# Designing a minibinder for isochorismate pyruvate lyase

The binder covers a mostly helical surface of isochorismate pyruvate lyase from Actinomycetes, where a patch of hydrophobic side chains is bordered by charged ones. It is a 64-residue minibinder that meets this surface with two helices. All structures and outcomes here come from computation, not experiment.

Target sequence: MKGNSVSTMNDENANIRLAEIRQRLDGIDRRIAESVGDRFEAVRQVGELKRATGIPMMQKGRVDAVVSRATQFEADYNIPAGTLTAIFSTLVAEACRLEDGIIGQDSE

Starting binder sequence: SRERERERERERLRKNLEWLDEKIAKYKRKVDESPEGDGDRKFYIRMLNIFQFYRALVLRMLAQ

Predicted complex (target, then binder):
Amino acid sequence: MKGNSVSTMNDENANIRLAEIRQRLDGIDRRIAESVGDRFEAVRQVGELKRATGIPMMQKGRVDAVVSRATQFEADYNIPAGTLTAIFSTLVAEACRLEDGIIGQDSE
Amino acid sequence: SRERERERERERLRKNLEWLDEKIAKYKRKVDESPEGDGDRKFYIRMLNIFQFYRALVLRMLAQ
Repeated sequence: MKGNSVSTMNDENANIRLAEIRQRLDGIDRRIAESVGDRFEAVRQVGELKRATGIPMMQKGRVDAVVSRATQFEADYNIPAGTLTAIFSTLVAEACRLEDGIIGQDSE
Repeated sequence: SRERERERERERLRKNLEWLDEKIAKYKRKVDESPEGDGDRKFYIRMLNIFQFYRALVLRMLAQ
């Protein structure tokens, strides 16, 4: 038991540290989910506005800005290249699909 | 049941694939119709790449 008491104390310290890091990850994941949800709420409002006004507006500058920022954010925040590009490409594609469904036809 | 839920998810993904195929065909035409130097050509290529990337992802999800 005595020969293992230092190892047990190190394991307990590691478990405490892991629990703290896990709590941080859970909070980060929640913020990511909330932000994605907020983004789709904004997209839905855009789709409803287009449907109500009948103006087929293509938001080319918005798509270009999102994709351009993805590569810049990867550099600025030390994120592996391609990570945010893949995430934002998925978000843009699904946003287009949501708008099409709201407008009832091609929104692009 | 879990099997019914999985089959509903796969059905949603197949419908997404059909929608993606239509978007890819649309933007391929837009690129083909755009002369080099057209201000919109870069945008059409970008949209095509986005939908092709997402289509590949949906196919991997269906393979699971």

At the start, the binder's first helix sets N16 and W19 against the target's E94, C96, R97 and D100, while its K23, K26 and Y27 reach the acidic stretch from D100 to E108. On the second helix, F43, M47, I50, F51, F53 and Y54 cover a surface that includes the target's M58, V63, A86, V92 and A93. The binder's D40 and R46 form salt bridges with the target's K60 and D64, respectively.

Every substitution is made in the binder, and each design is built on and compared with the best design so far.

## 1. K23→R/K26→A

Consider K23→R/K26→A. Does it raise, lower or preserve predicted binding?

Result: It lowers it, so the starting design stays.

Both first-helix lysines form salt bridges with the target's D106 and E108, and K23 also pairs with D100. R23 only grazes D100, and A26 makes no lasting contact. Losing these charge pairs is a plausible cause, although the substitutions cannot be judged separately and other contacts also go, including the binder's N16 bond to the target's E94.

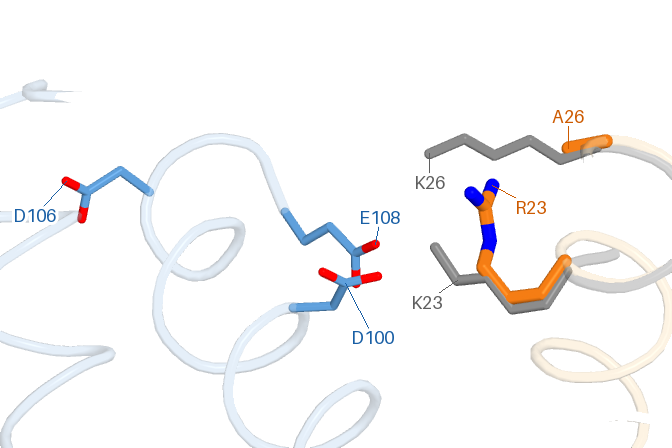
K23→R/K26→A near the target's D100, D106 and E108, with old side chains gray, new ones orange and target residues blue. Each close-up shows one of several predicted models, with close polar atoms joined by dashes; the text follows the consensus of the predictions, so the two can differ.

## 2. N16→S

Is predicted binding better after N16→S, or not?

Result: Not better; it is about unchanged, and N16 stays.

On the first helix, asparagine hydrogen-bonds to the target's E94 and lies against R97. Serine gives up both contacts but hydrogen-bonds to R97. A small polar side chain seems able to trade one partner for another here.

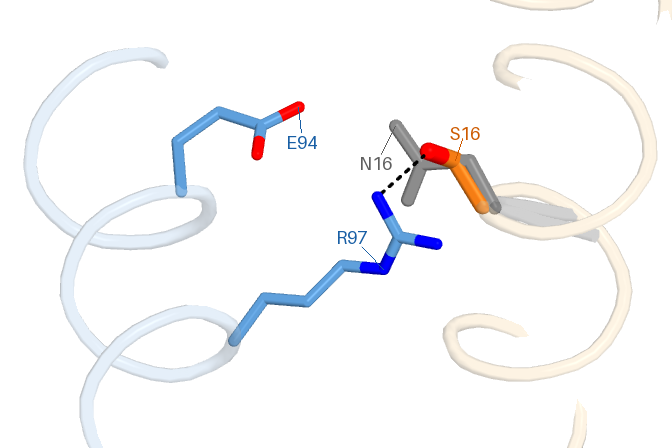
N16→S beside the target's E94 and R97.

## 3. N16→F

Would one expect N16→F to bind less well than the best design so far?

Result: Yes, much weaker binding is expected, and it is dropped.

The variant cannot be placed on the target with confidence, so its contacts are unknown. Phenylalanine is bulky and its ring lacks asparagine's hydrogen-bonding groups, which probably suits it poorly to a site beside the target's charged E94 and R97.

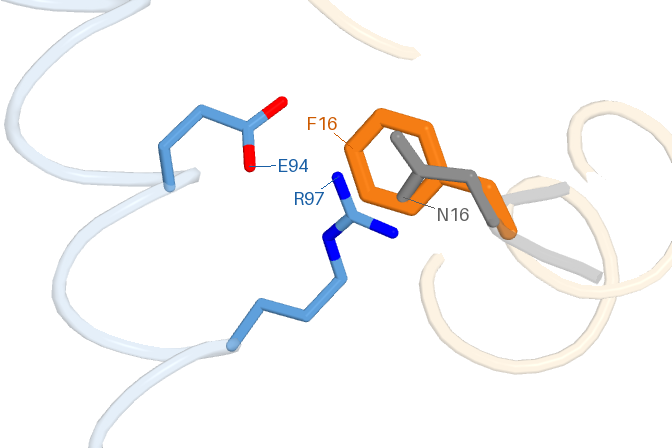
N16→F with the target's E94 and R97.

## 4. D40→A/F43→I

Is D40→A/F43→I predicted to bind better, worse or the same?

Result: Worse, so the starting design still stands.

On the second helix, alanine loses D40's salt bridge and hardly reaches the target's K60. Isoleucine still rests on K60, but no longer on the target's M58 and V63, which the broader phenylalanine ring covers. Either loss could be responsible.

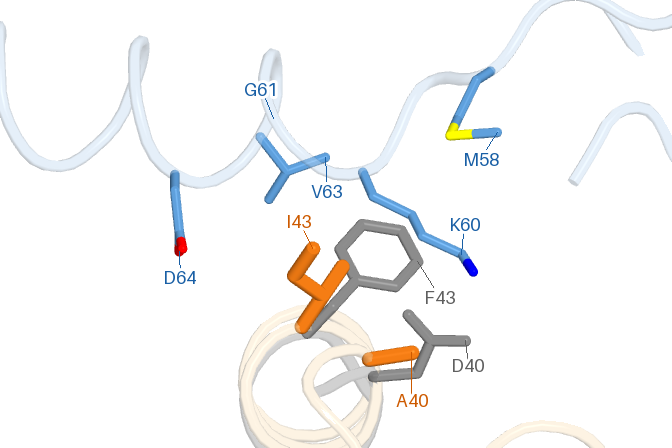
D40→A/F43→I near the target's M58, K60 and V63.

## 5. W19→Y/E22→R

If we make W19→Y/E22→R, do we lose predicted affinity?

Result: No, we gain it, and both substitutions are carried forward.

W19 lies against the target's C96, R97 and D100 and hydrogen-bonds to D100. Tyrosine keeps that bond, packs against R97, D100 and D106, and adds hydrogen bonds to the backbone of C96 and R97. Its hydroxyl-bearing ring may better match this polar site. R22 just brushes the target's D106, whereas E22 has no stable partner.

Nearby, the binder's N16 gains a bond to the target's R97, while K23 loses its salt bridges to D106 and E108. This design alone cannot divide the credit between the substitutions.

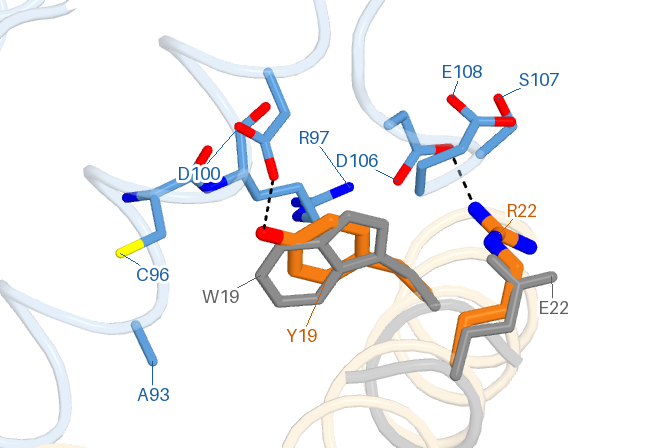
W19→Y/E22→R near the target's C96, R97, D100 and D106.

## 6. N16→H

Does N16→H outperform the best design so far in predicted binding?

Result: No, it underperforms, and N16 is kept.

Asparagine now hydrogen-bonds to both E94 and R97 of the target, and histidine keeps only the R97 contacts. Yet serine also lacked the E94 bond, at no evident cost. Considering phenylalanine too, the likelier lesson is that rings fit badly here.

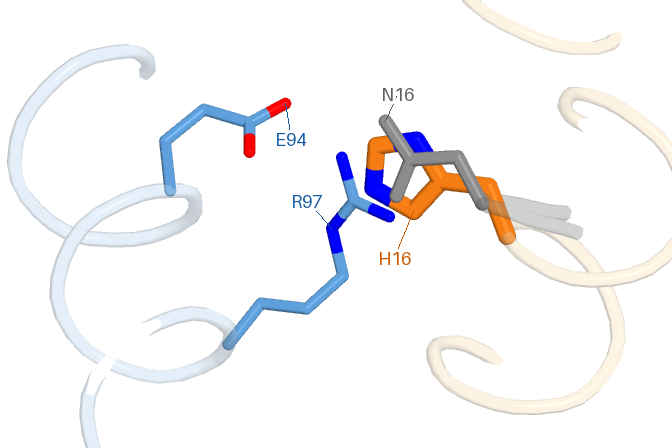
N16→H beside the target's E94 and R97.

## 7. R22→K

Consider R22→K. Does predicted binding rise, fall or hold?

Result: It holds, and R22 stays.

Lysine retains the positive charge but loses arginine's faint contact with the target's D106. That contact apparently contributes little.

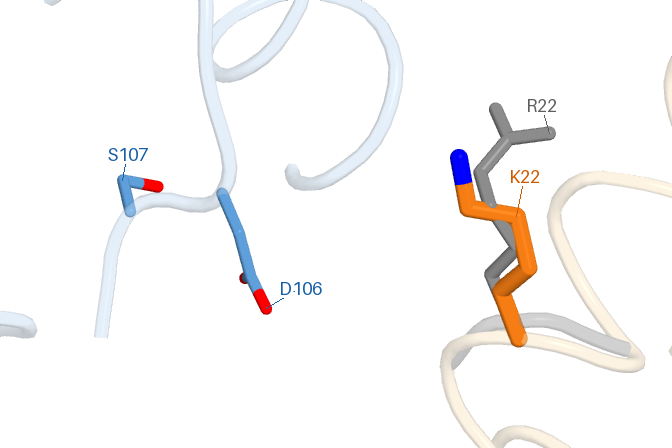
R22→K near the target's D106 and S107.

## 8. R22→H

Does R22→H improve predicted binding, or not?

Result: It does not; predicted binding is about the same, so it is not adopted.

Histidine hydrogen-bonds to the target's D106, and the binder's K23 and K26 form salt bridges with that residue too. D106 lies in a loop, where extra contacts may be worth little if the chain is mobile and exposed to water.

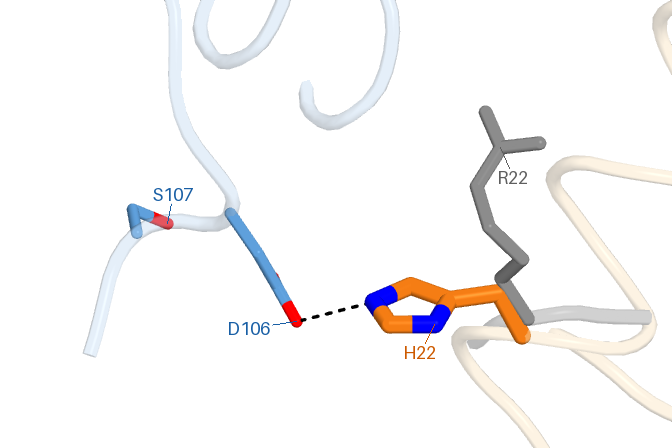
R22→H near the target's D106 and S107.

## 9. R22→Y/R46→T

Is weaker binding predicted for R22→Y/R46→T than for the best design so far?

Result: No, comparable binding is predicted, and both arginines remain.

Y22 lies against the target's D106 and hydrogen-bonds to it, and the binder's K23 and K26 again pair with D106. On the second helix, T46 gives up arginine's salt bridge to the target's D64 and packing against V67, only skimming these residues and V63. Either the bridge is dispensable or gains around position 22 offset its loss.

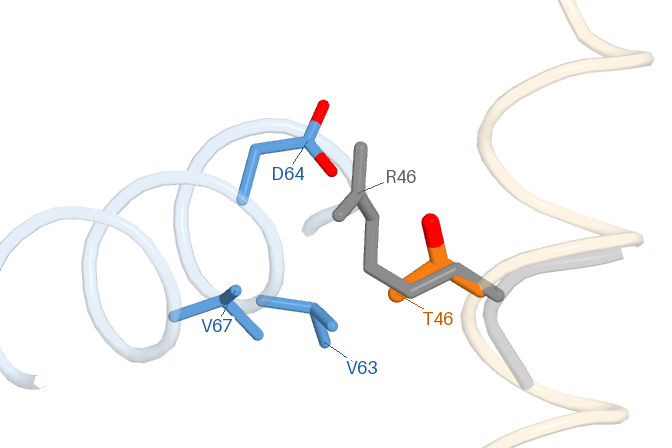
R46→T with the target's V63, D64 and V67.

## 10. Y27→H/Y54→N

How does Y27→H/Y54→N compare in predicted binding: better, worse or the same?

Result: Worse, and neither substitution is kept.

On the first helix, Y27 has no stable partner by now, and histidine only grazes the target's E108. On the second, Y54 rests on the target's T90, A93 and E94 and hydrogen-bonds to E94. Asparagine loses E94, retains the other packing, and hydrogen-bonds to S89, including its backbone, and to T90. These contacts do not clearly explain the decline, which could come from either position.

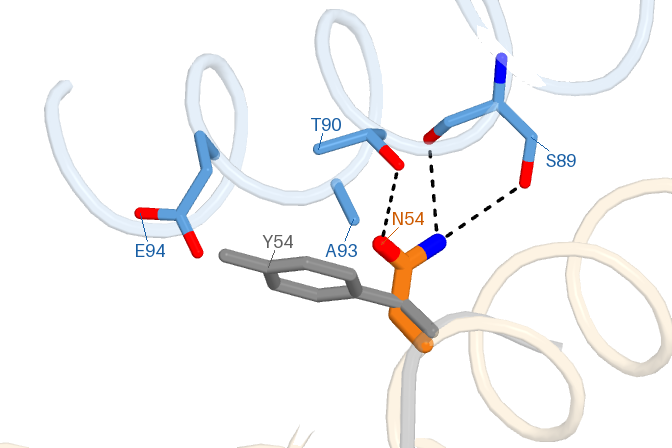
Y54→N with the target's S89, T90, A93 and E94.

## 11. M47→R

If we make M47→R, does predicted affinity fall?

Result: Yes, sharply, so M47 stays.

Methionine sits amid the second helix's hydrophobic face, against the target's V63. With arginine, no reliable bound arrangement emerges. A likely reason is the cost of burying a charge in a nonpolar contact.

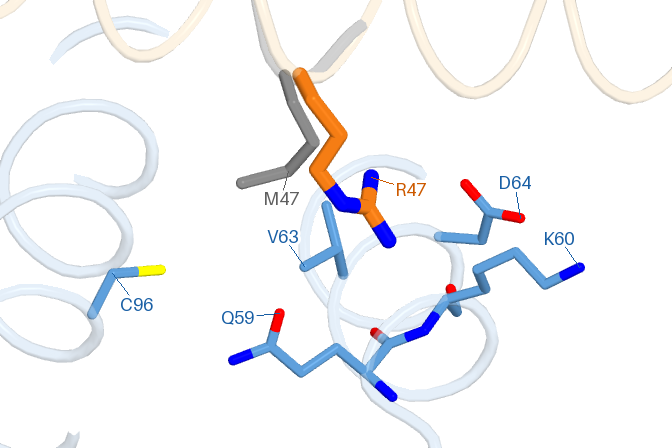
M47→R, overlaid on the earlier design's pose, near the target's K60, V63, D64 and C96.

## 12. R12→E

Is R12→E predicted to outperform the best design so far?

Result: Yes, it outperforms, and E12 is carried forward.

Neither side chain makes steady contact with the target, so contacts do not explain the gain. Reversing this charge might affect the first helix itself or longer-range electrostatics, but that is conjecture.

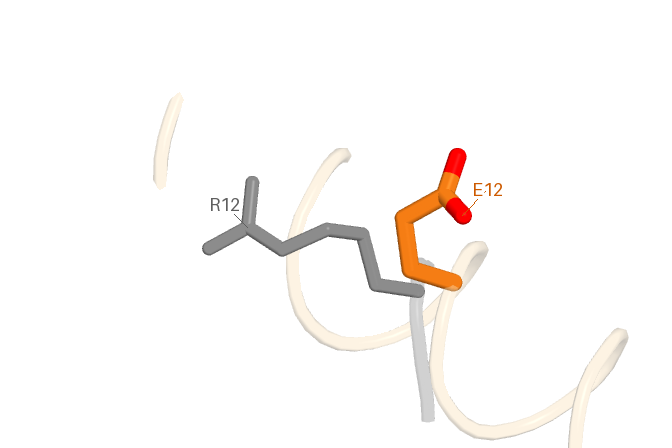
R12→E, with no target residue close enough to be drawn.

## 13. E9→R

Consider E9→R. Does it strengthen, weaken or preserve predicted binding?

Result: It preserves it, and E9 stays.

This first-helix position is out of steady contact with the target before and after. Its tolerance of the opposite charge reversal argues against a simple rule that a more negative binder does better.

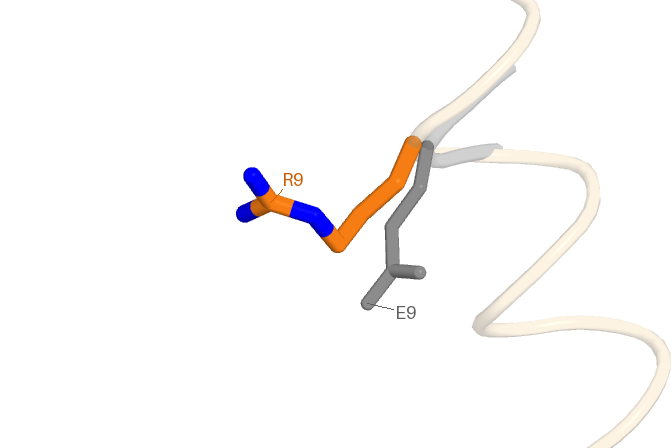
E9→R, with no target residue near enough to be shown.

## 14. N16→H/Y19→W

After N16→H/Y19→W, is predicted binding better, or not?

Result: It is not; it is far worse, and N16 and Y19 remain.

Histidine again loses the bond to the target's E94. Tryptophan packs against the target's C96, R97 and D100 and keeps the D100 hydrogen bond, but lacks tyrosine's bonds to the backbone. N16→H alone cost less, albeit before E12 was introduced. Together with the tolerance at position 22, this points to tyrosine as the likelier source of the gain in design 5.

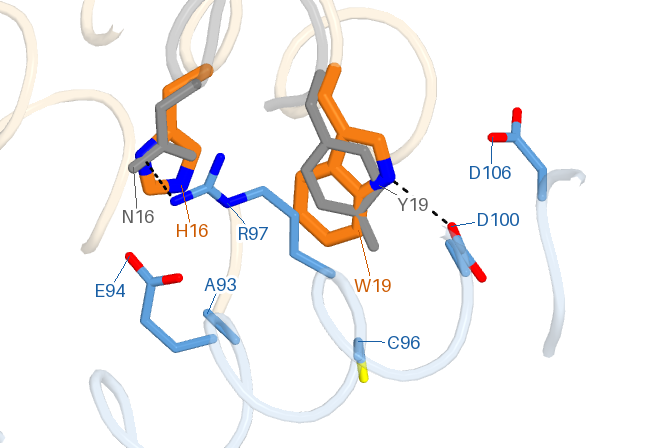
N16→H/Y19→W near the target's E94, C96, R97 and D100.

## 15. Y54→P

Would one expect Y54→P to bind less well?

Result: Yes, far weaker binding is expected, and it is discarded.

Proline still touches the target's T90 and A93 but loses E94, and its side chain offers no hydrogen bond. It also lacks the backbone NH that a helix needs, so it may distort the helix carrying the binder's hydrophobic contacts.

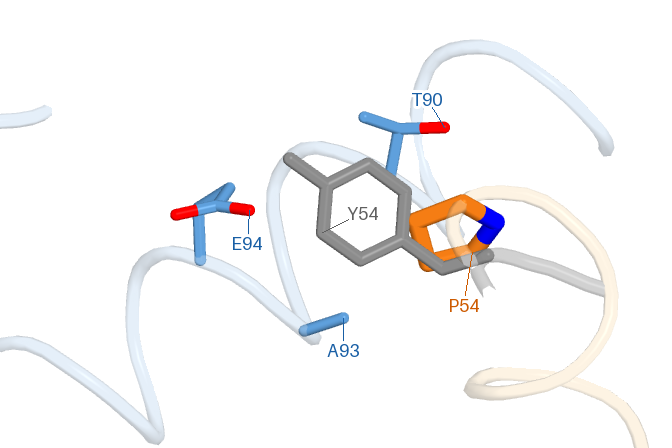
Y54→P with the target's T90, A93 and E94.

## 16. Y54→Q

Is the Y54→Q variant better, worse or the same in predicted binding?

Result: Better, and Q54 is carried forward.

Glutamine keeps the packing against the target's T90 and A93 and hydrogen-bonds to T90 instead of E94. The binder's F53 loses contact with the target's S89. Evidently neither the aromatic ring nor its E94 bond is required. Glutamine may succeed by offering a polar tip while suiting a helix better than asparagine or proline does, though asparagine was never tried alone.

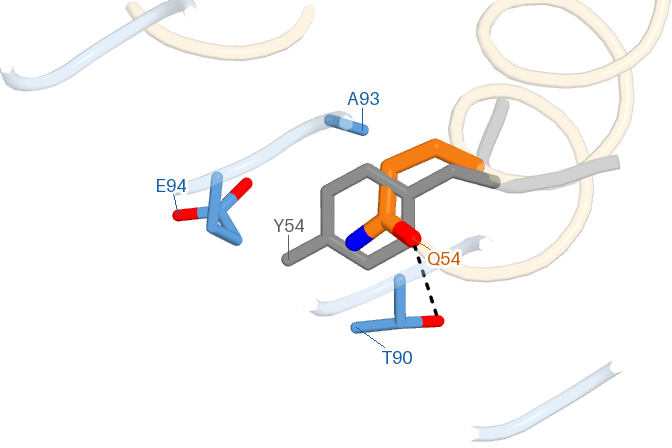
Y54→Q with the target's T90, A93 and E94.

## 17. R46→Y

If we make R46→Y, do we lose predicted affinity?

Result: Yes, it falls, so R46 stays.

Tyrosine rests against the target's V63 and V67 but gives up the salt bridge to D64. Threonine also lost that bridge, in a double substitution with no net cost, so the ring's bulk may matter along with the missing charge.

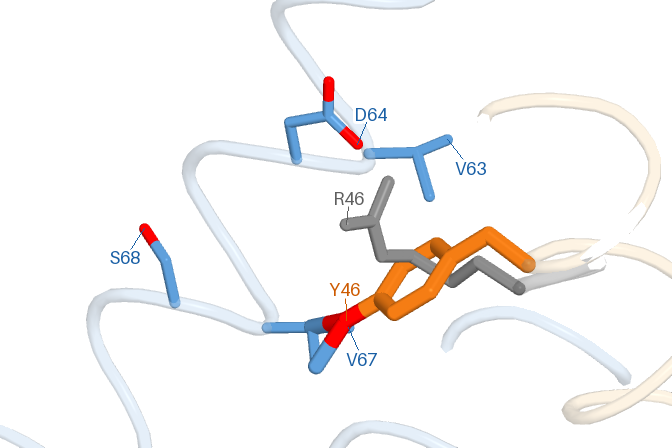
R46→Y near the target's V63, D64 and V67.

## 18. I50→L

Does I50→L outperform the best design so far in predicted binding?

Result: No, it underperforms, and I50 is kept.

Both side chains pack from the second helix against the target's V92 and A93, and leucine also reaches S89. The contacts therefore do not account for the loss. Isoleucine's branching close to the backbone may simply fit this spot better.

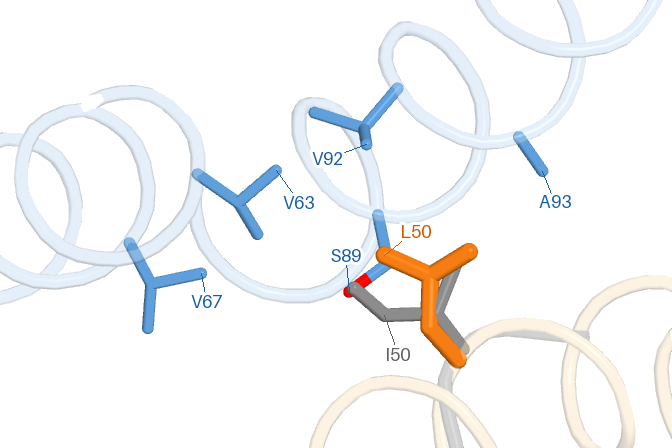
I50→L near the target's S89, V92 and A93.

## What this target wants from a binder

The best design overall is design 16, which carries R12→E/W19→Y/E22→R/Y54→Q. It is predicted to bind far better than the starting design, with a confidently modelled interface.

Final binder sequence: SREREREREREELRKNLEYLDRKIAKYKRKVDESPEGDGDRKFYIRMLNIFQFQRALVLRMLAQ

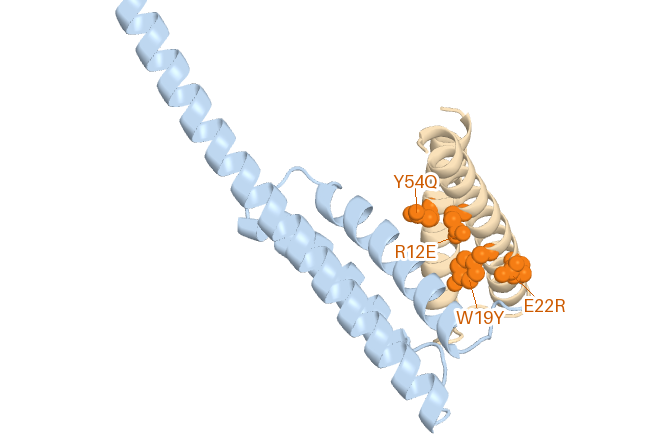
The final complex, with the target pale blue, the binder pale orange and side chains that differ from the start as orange spheres.

On the binder's first helix, the predictions favor a small polar residue at 16, beside the target's E94 and R97, and tyrosine at 19, bonding to the target's D100 and nearby backbone. K23 retains a salt bridge with D100. Position 22 accepts several side chains, and extra contacts with the target's D106 bring no clear gain. Glutamate is favored at 12, for reasons the contacts leave open.

On the second helix, they favor a hydrophobic face of F43, M47 and I50 over the target's M58, V63, V92 and A93. The binder's F51 and F53 extend this face but were never varied. D40 and R46 border it with charges complementary to the target's K60 and D64, and glutamine at 54 bonds to the target's T90.

The predictions disfavor rings at binder position 16, tyrosine at 46, arginine at 47, leucine at 50 and proline at 54. They also disfavor the pairs K23→R/K26→A, D40→A/F43→I and Y27→H/Y54→N, without showing which member of each is responsible.